# Designing a minibinder against a Lactococcus YiiX/YebB-like hydrolase

The target is a YiiX/YebB-like N1pC/P60 family cysteine hydrolase from Lactococcus, or possibly one domain of it.

Target sequence: MEKELEVMYLKLVDQEMKENKIMEKIDNLPVVPDKTERTRARHGRWTWRDGVIAVTNNGISGRWHAGIVAPQKSWVTAESSPKTGVKLQYNFEGRGKVGNHNVWQTGVKSTSVSQDWYAGHWAGRQVGKPYNYNFYRTNNRNSFYCSQLVWAAYMDVAKVNLNTSAYDIPGARAIHPSELLYNNKVQLIYRAK

Starting design, a 63-residue minibinder: QELSEAEISFLLRVLKQALRSGLRGSEEIFEARAKRADDLSEAQLRRLRRLFRAFIRMMREAR

A model of the two together, with the target as the first chain:
């Protein structure tokens, strides 16, 4: 039952993204240097700075997926997926090198470098918790879906609400990974393509 | 058991309509569409009704 409900939710979001031309809007986002970076590059540069957000449209089973750079180990992101729950994973960047898929990174505009580190650390401390199939239950801290983990990290560490209204229902939020890109509270710092 | 394209299309339409109504009249929305669904069997409609009710309950409980 839960897995079928998740599939239907994701199909609702896919329809809404098409209707609102979200991919065109993402494709037109300017790339700016990260807070600690001064070097300009056309598509930016991938960074392992803790707390930087990573998004792909090439997740497991072709899903949109999100993670956050975490300090618990070198070169890892904290991620949650149905298969693993919350885990530290390597090579998020590599997901953008296949076909028409992409990988992006964003930084939160209003936070300090220190707050970003604590958000990444917070997410890494959730390792071992299961996946959350109910995308409307975002206040849950005992289970996480991918973008909920990122949202919760910044909400709990810095009181920055990265949710948009795009996929909310009256009285409950839902956080899709594309909201971590097309969002006036973040800035795009890297795109693989 | 996987849903067919016709089943997915039907369920997406009634869910979108229910969301637009603020979840009011969700049962009436489902049943009105079900009466016109020439391409779905009674067994398919029973399964879709269970899924629709579960989705509506999930949204109401999250509120």
């Amino acid at each position: 039952m839960e897995k079928e409900l998740e599939v239907m939710y994701l199909k609702l979001v896919d329809q809404e993204m098409k209707e609102n031309k979200i991919m065109e809007k993402i494709d037109n986002l300017p790339v700016v240097p990260d807070k600690t970076e001064r070097t300009r590059a056309r598509h930016g540069r991938w960074t392992w700075r803790d707390g930087v957000i990573a998004v792909t449209n090439n997740g497991i089973s072709g899903r949109w997926h999100a993670g956050i750079v975490a300090p618990q180990k070198s070169w890892v992101t904290a991620e949650s997926s149905p298969k693993t729950g919350v885990k530290l994973q390597y090579n998020f960047e590599g997901r953008g090198k296949v076909g028409n898929h992409n990988v992006w990174q964003t930084g939160v505009k209003s936070t300090s470098v220190s707050q970003d580190w604590y958000a990444g650390h917070w997410a890494g401390r959730q390792v071992g918790k299961p996946y959350n199939y109910n995308f409307y239950r975002t206040n849950n801290r005992n289970s996480f879906y991918c973008s909920q983990l990122v949202w919760a990290a910044y909400m709990d560490v810095a009181k920055v609400n990265l949710n948009t209204s795009a996929y909310d229902i009256p009285g409950a939020r839902a956080i899709h990974p594309s909201e971590l890109l097309y969002n006036n509270k973040v800035q795009l710092i890297y795109r693989a393509k | 058991q996987e849903l067919s394209e016709a089943e997915i299309s039907f369920l997406l339409r009634v869910l979108k309509q229910a969301l637009r109504s603020g979840l009011r009249g969700s049962e009436e929305i489902f049943e009105a569409r079900a009466k016109r669904a020439d391409d779905l069997s009674e067994a398919q409609l029973r399964r879709l009704r269970r899924l629709f009710r579960a989705f509506i309950r999930m949204m109401r409980e999250a509120r």

The binder sits on the target's N-terminal helix and neighbouring loops. From its first helix, Ile8, Leu11, Leu12 and Leu15 cover a patch formed by target Met8, Lys11 and Leu12, while Lys16 pairs with target Glu19. Its third helix runs from the target's N-terminus toward target Tyr136 and Ile169, with binder Phe55 resting on target Leu5, Met8, Tyr9 and Leu12.

All structures and outcomes here come from computational prediction and assessment of the interface, not from measurement. Each variant is made from the best design so far, called the reference, and compared with it. Edits always refer to the binder.

1. Glu61Met replaces a third-helix glutamate that only grazes target Arg137. The variant is predicted to bind worse, and it has no reliable pose. Losing a negative charge near the arginine may matter, though so faint a contact explains little.

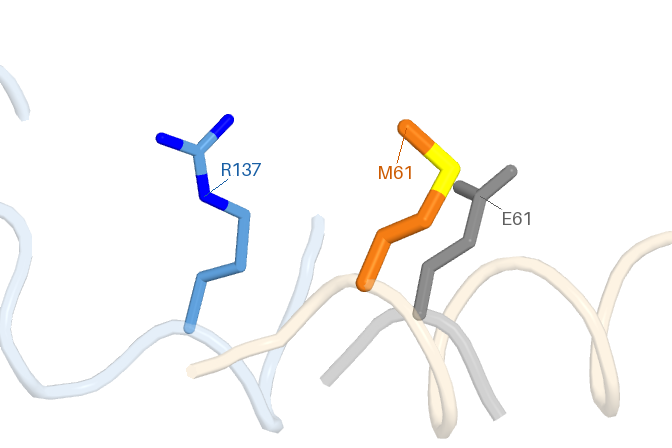
Glu61Met beside target Arg137, with the old side chain gray, the new one orange and target residues blue, as in all close-ups. Here and below, any dashes link polar atoms that lie close in one sampled model; the text follows the consensus of the predictions, so the two can differ.

2. Leu12Phe/Glu61Asp/Ala62Ile changes residues that touch, respectively, target Met8, Lys11 and Leu12; target Arg137, faintly; and target Tyr136. Predicted binding is worse, with the binder's placement uncertain. The larger side chains at 12 and 62 could crowd the interface, but the edits cannot be judged separately.

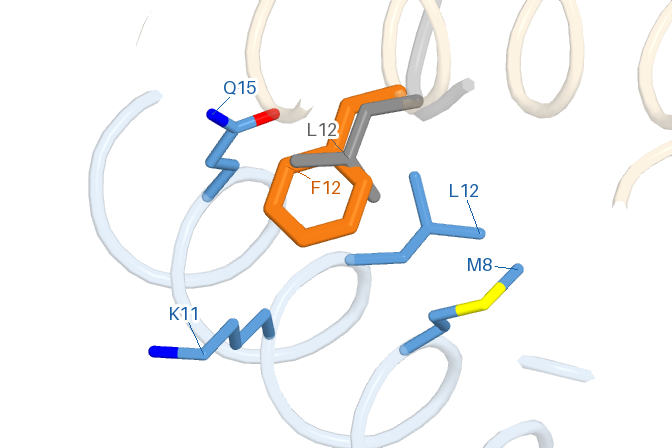
Leu12Phe with target Met8, Lys11, Leu12 and Gln15.

3. Ala62Trp acts alone on the alanine lying against target Tyr136. This variant is predicted to bind worse. No dependable pose emerges, but a large indole ring plausibly overfills a space that suits a methyl group.

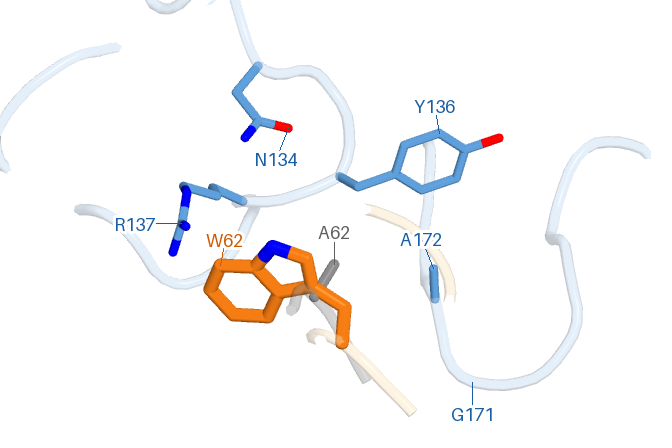
Ala62Trp with target Asn134, Tyr136 and Arg137.

4. Leu11Asp alters a first-helix leucine resting on target Met8. The prediction is for worse binding, without a settled pose. Aspartate probably pays to shed its water beside a methionine that offers no compensating charge.

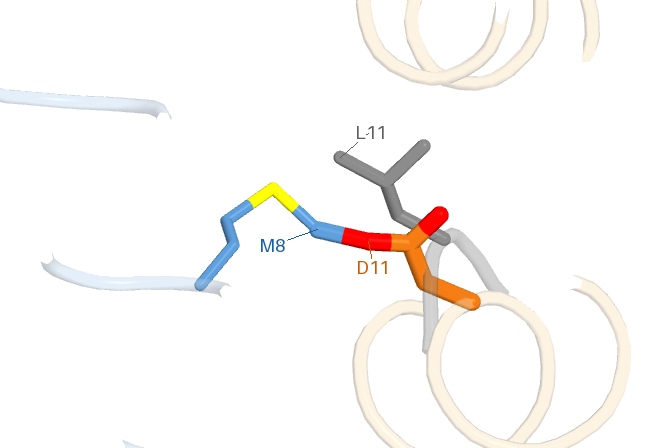
Leu11Asp beside target Met8.

5. Leu15Met exchanges a leucine that contacts target Met8 and Leu12. Predicted binding is about the same, so the reference stays. The methionine keeps only target Met8, while binder Ala54 and Phe55 lose some packing. The position seems to tolerate another nonpolar side chain of similar size.

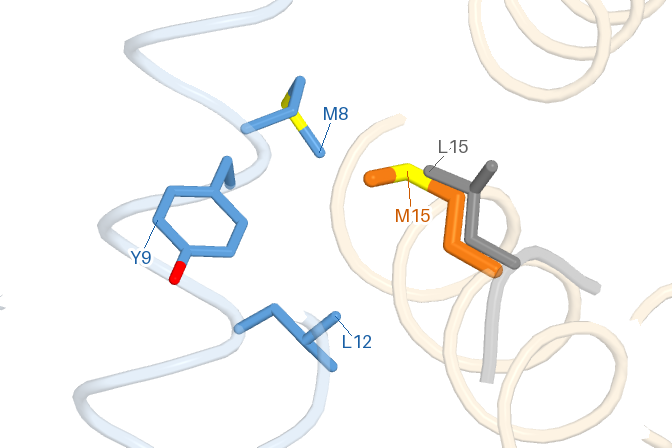
Leu15Met with target Met8, Tyr9 and Leu12.

6. Met58Ile edits a residue that reaches target Leu5, Asn134 and Tyr136. The design is predicted to bind worse and cannot be placed with confidence. Isoleucine is also hydrophobic, but being shorter and branched near the backbone, it may fail to span helix and loop as methionine does.

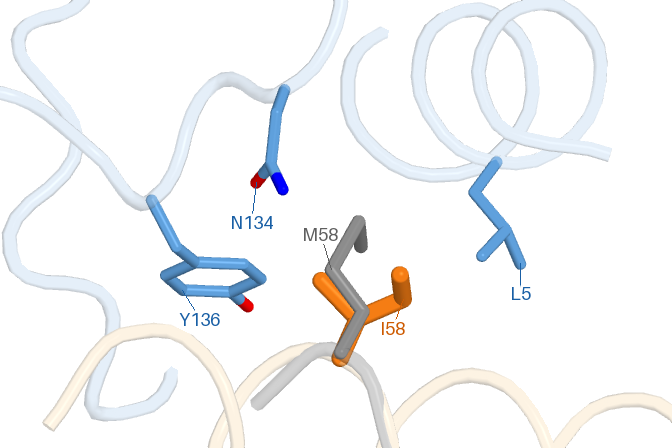
Met58Ile with target Leu5, Asn134 and Tyr136.

7. Leu15Pro/Lys16Glu/Arg63Gln replaces the leucine on target Met8 and Leu12, the lysine touching target Leu12 and Glu19, and the arginine hydrogen-bonded to the backbone of target Pro170. The combination is predicted to bind worse, with no trustworthy pose. Proline could disrupt the helix and glutamate could repel target Glu19, though neither effect is isolated.

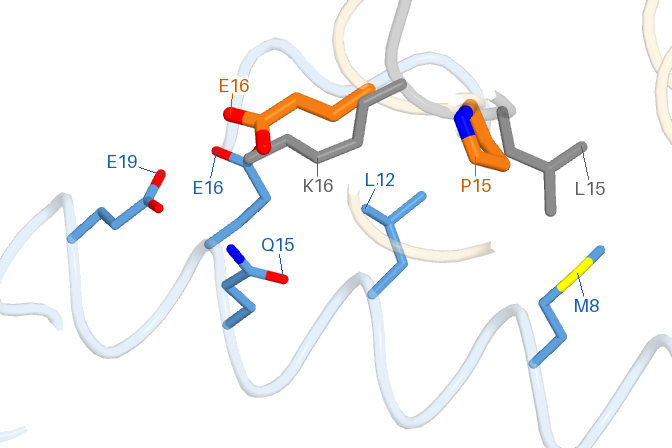
Leu15Pro and Lys16Glu with target Met8, Leu12, Glu16 and Glu19.

8. Leu12Glu puts an acid in place of the leucine contacting target Met8, Lys11 and Leu12. Worse binding is predicted, and the pose is unresolved. Despite the nearby target lysine, the surface is largely nonpolar and probably accommodates a carboxylate poorly.

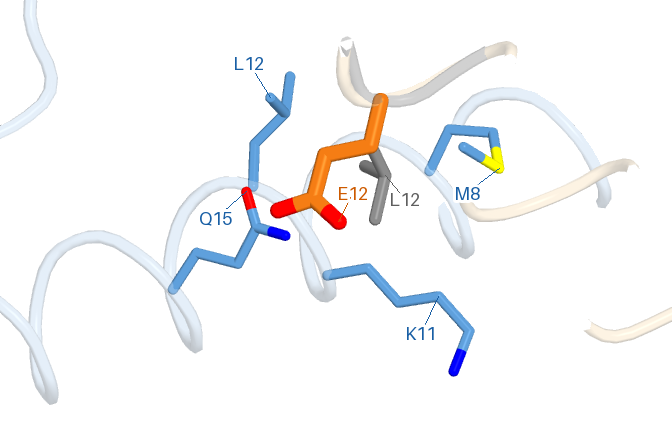
Leu12Glu, overlaid on the reference's pose, with target Met8, Lys11, Leu12 and Gln15.

9. Ile8Lys changes the isoleucine that leans on target Lys11. It is predicted to bind worse, with no convincing placement. A likely cause is that nonpolar packing along the target lysine's stem gives way to two neighbouring positive charges.

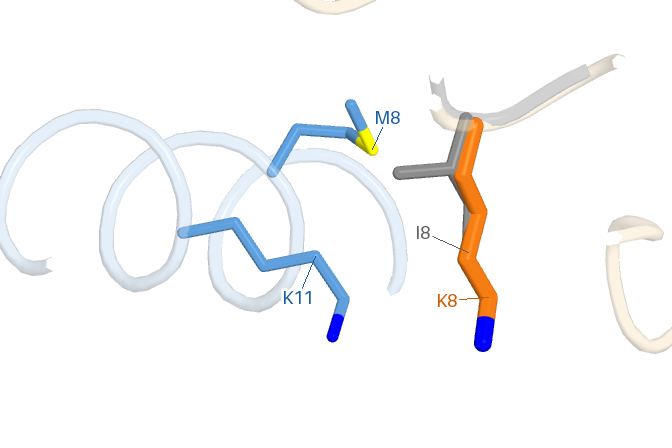
Ile8Lys with target Met8 and Lys11.

10. Lys16Met substitutes the lysine that lies on target Leu12 and forms a salt bridge with target Glu19. Predicted binding worsens, and the pose is uncertain. Methionine offers a similarly long chain without the charge, which suggests that the charge matters.

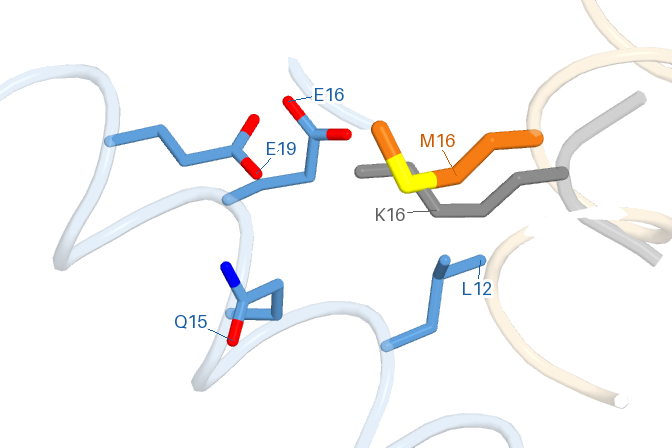
Lys16Met with target Leu12, Gln15, Glu16 and Glu19.

11. Leu12Ala trims the leucine facing target Met8, Lys11 and Leu12. This variant is predicted to bind far better and becomes the reference. The alanine only brushes target Leu12 and Gln15, and binder Ser9 gains a hydrogen bond to target Gln15. Binder Leu15 and Lys16 lose packing on the target helix. Removing bulk probably lets the helices settle into a more favorable fit, even at the cost of some contacts.

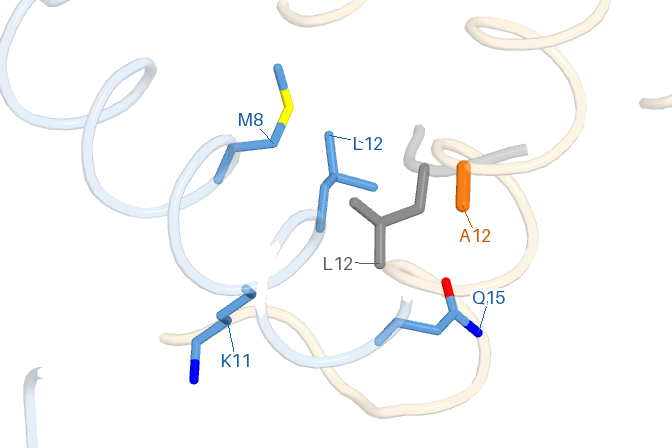
Leu12Ala with target Met8, Lys11, Leu12 and Gln15.

12. Leu3Met/Leu15Lys/Ala62His changes a loop leucine on target Met8, a leucine now barely reaching target Met8 and Leu12, and the alanine on target Tyr136. Binding is predicted to be far worse, and no reliable pose is found. Charge near the nonpolar patch or bulk at 62 could be responsible, but the causes are entangled.

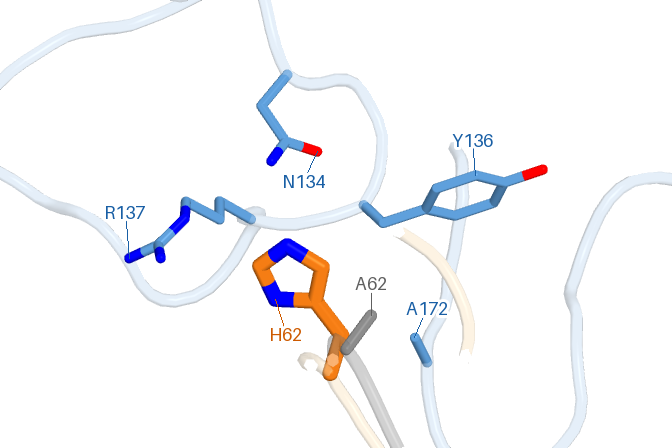
Ala62His with target Asn134, Tyr136, Arg137 and Ala172.

13. Gln1Met/Ala12Thr/Glu42Pro alters two residues with no steady target contact, along with the alanine skimming target Leu12 and Gln15. The result is predicted to bind far worse. Binder Met1 now touches target Glu4 and binder Thr12 presses on target Leu12, but binder Ser9 loses its hydrogen bond and binder Leu51 leaves target Met8. Threonine may bring back crowding, or proline may distort the third helix without touching the target.

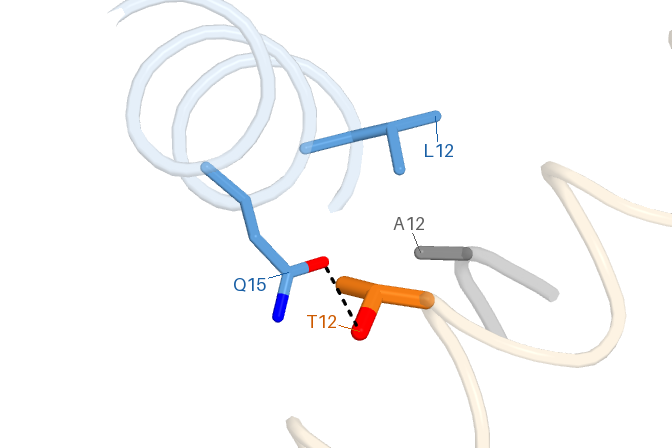
Ala12Thr with target Leu12 and Gln15.

14. Leu3Phe/Ile8Val/Arg50Asp edits the leucine on target Met8, the isoleucine on target Lys11 and an arginine without steady contact. Together they are predicted to bind better, and all are carried into the new reference. Binder Phe3 spreads over target Glu4, Val7, Met8 and Lys11, binder Val8 meets target Met8, Lys11, Leu12 and Gln15, and binder Asp50 grazes target Met1. Binder Leu51 trades target Met8 for Leu5, while binder Leu19 and Met59 lose target Ile169. Broader coverage of the target helix may explain the gain, though no single edit can claim it.

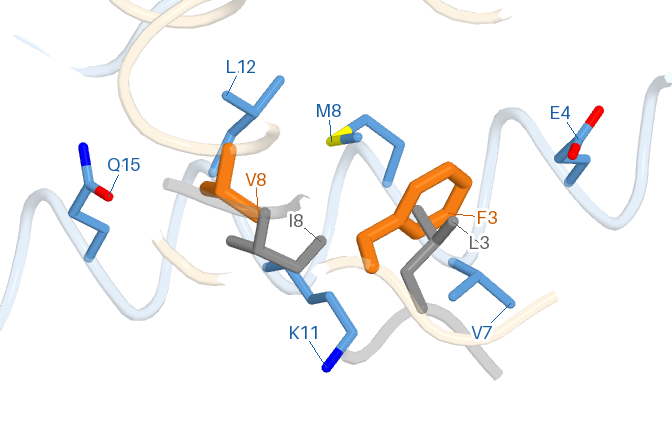
Leu3Phe and Ile8Val with target Glu4, Val7, Met8, Lys11, Leu12 and Gln15.

15. Leu19Ile reshapes a first-helix residue touching target Pro170. Predicted binding is better, making this the reference. The isoleucine reaches both target Ile169 and Pro170, binder Met59 regains target Ile169, and binder Met58 adds a backbone hydrogen bond with target Asn134. Binder Phe55 and Met58 lose target Tyr136. The different branching probably fits this nonpolar loop more snugly.

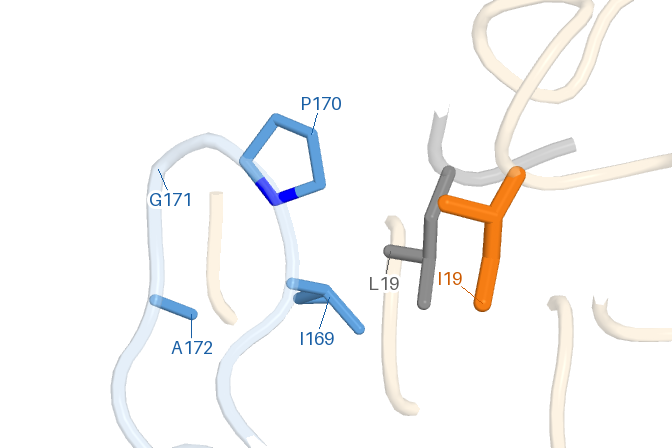
Leu19Ile with target Ile169, Pro170, Gly171 and Ala172.

16. Phe3Val replaces the ring lying across target Val7, Met8 and Lys11. The variant is predicted to bind far worse. Valine keeps only target Met8, and salt bridges from binder Glu2 to target Lys11 and binder Arg47 to target Glu4 disappear. Binder Val8 also loses target Met8, while binder Phe55 and Met58 gain contact with target Phe135. The broad ring appears to anchor this end of the interface.

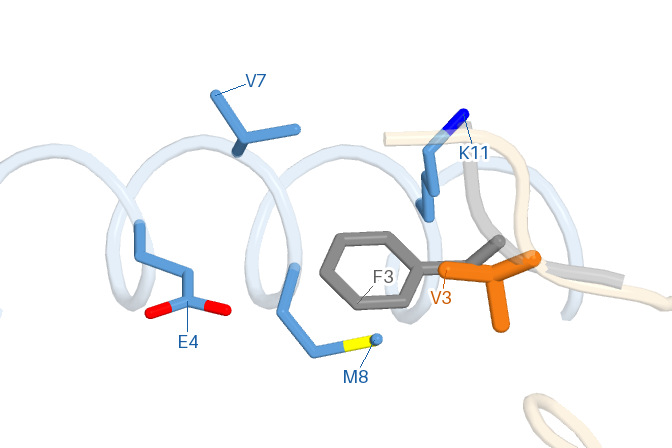
Phe3Val with target Glu4, Val7, Met8 and Lys11.

17. Glu2Trp/Phe55Val/Glu61Asp changes the glutamates now paired with target Lys11 and Arg137, plus the phenylalanine on target Leu5, Met8, Tyr9 and Leu12. Far worse binding is predicted. Binder Trp2 lies on target Glu4 and Val7, binder Val55 touches only target Tyr136, and binder Asp61 scarcely reaches target Arg137. Both salt bridges and the central aromatic packing vanish together, so any of these losses could contribute.

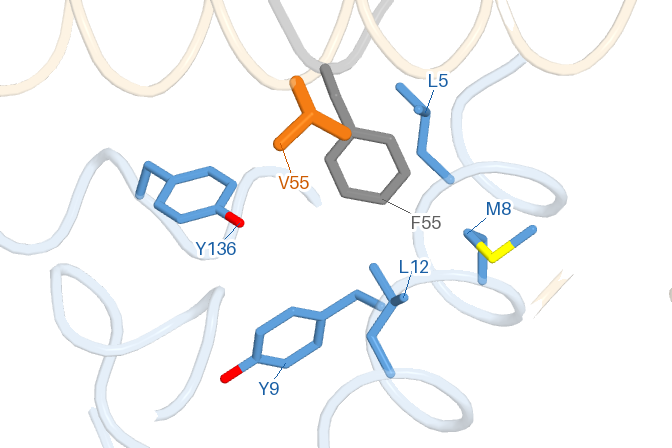
Phe55Val with target Leu5, Met8, Tyr9, Leu12 and Tyr136.

18. Lys16His/Ala54Leu/Arg63Trp replaces the lysine bridging target Glu16 and Glu19, the alanine on target Leu5 and the arginine on target Ile169. This design is predicted to bind worse. Binder His16 hydrogen-bonds to target Glu16 and touches target Pro170, binder Leu54 keeps target Leu5, and binder Trp63 rests on target Arg173. Binder Ile19 and Met59 lose target Ile169. Fresh packing on target Tyr136 and Arg137 apparently fails to offset the lost salt bridges and loop contacts, though the edits' shares are unknown.

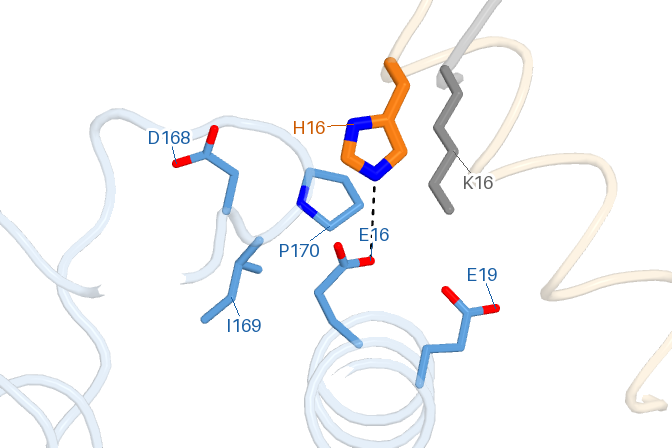
Lys16His with target Glu16, Glu19, Ile169 and Pro170.

The best design overall is variant 15, carrying Leu3Phe/Ile8Val/Leu12Ala/Leu19Ile/Arg50Asp. It has a confidently modelled interface and is predicted to bind far better than the start.

Final sequence: QEFSEAEVSFLARVLKQAIRSGLRGSEEIFEARAKRADDLSEAQLRRLRDLFRAFIRMMREAR

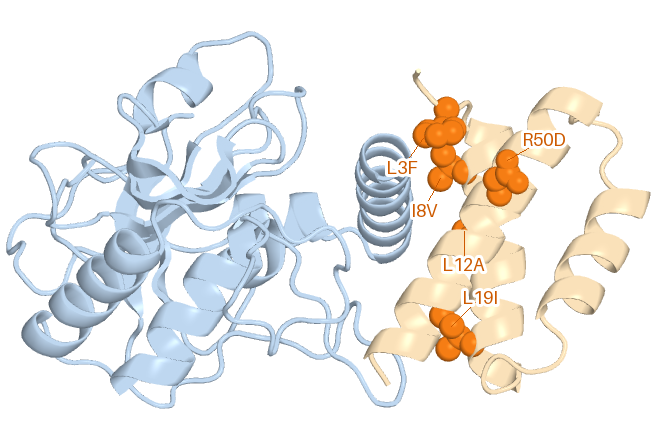
The final complex, with the target pale blue, the binder pale orange and side chains that differ from the start as orange spheres.

The predictions favor a binder that covers the nonpolar face of the target's N-terminal helix without crowding it. That means a broad ring at binder position 3, nonpolar residues at 8, 11 and 15, and a small alanine at 12, leaving binder Ser9 within reach of target Gln15. Binder Phe55 holds the centre, although it is never edited alone. Against the target loops, the models prefer isoleucine at binder position 19, flexible methionine at 58 and alanine at 62.

Around this core, the favored design pairs opposite charges: binder Lys16 with target Glu16 and Glu19, binder Glu61 with target Arg137, binder Glu2 with target Lys11, and binder Arg47 with target Glu4. Only the first two have support from single edits. The predictions argue against charges at binder positions 8, 11 and 12, bulk at 12 or 62, shrinking the ring at 3 to valine, and removing the charge at 16 or 61.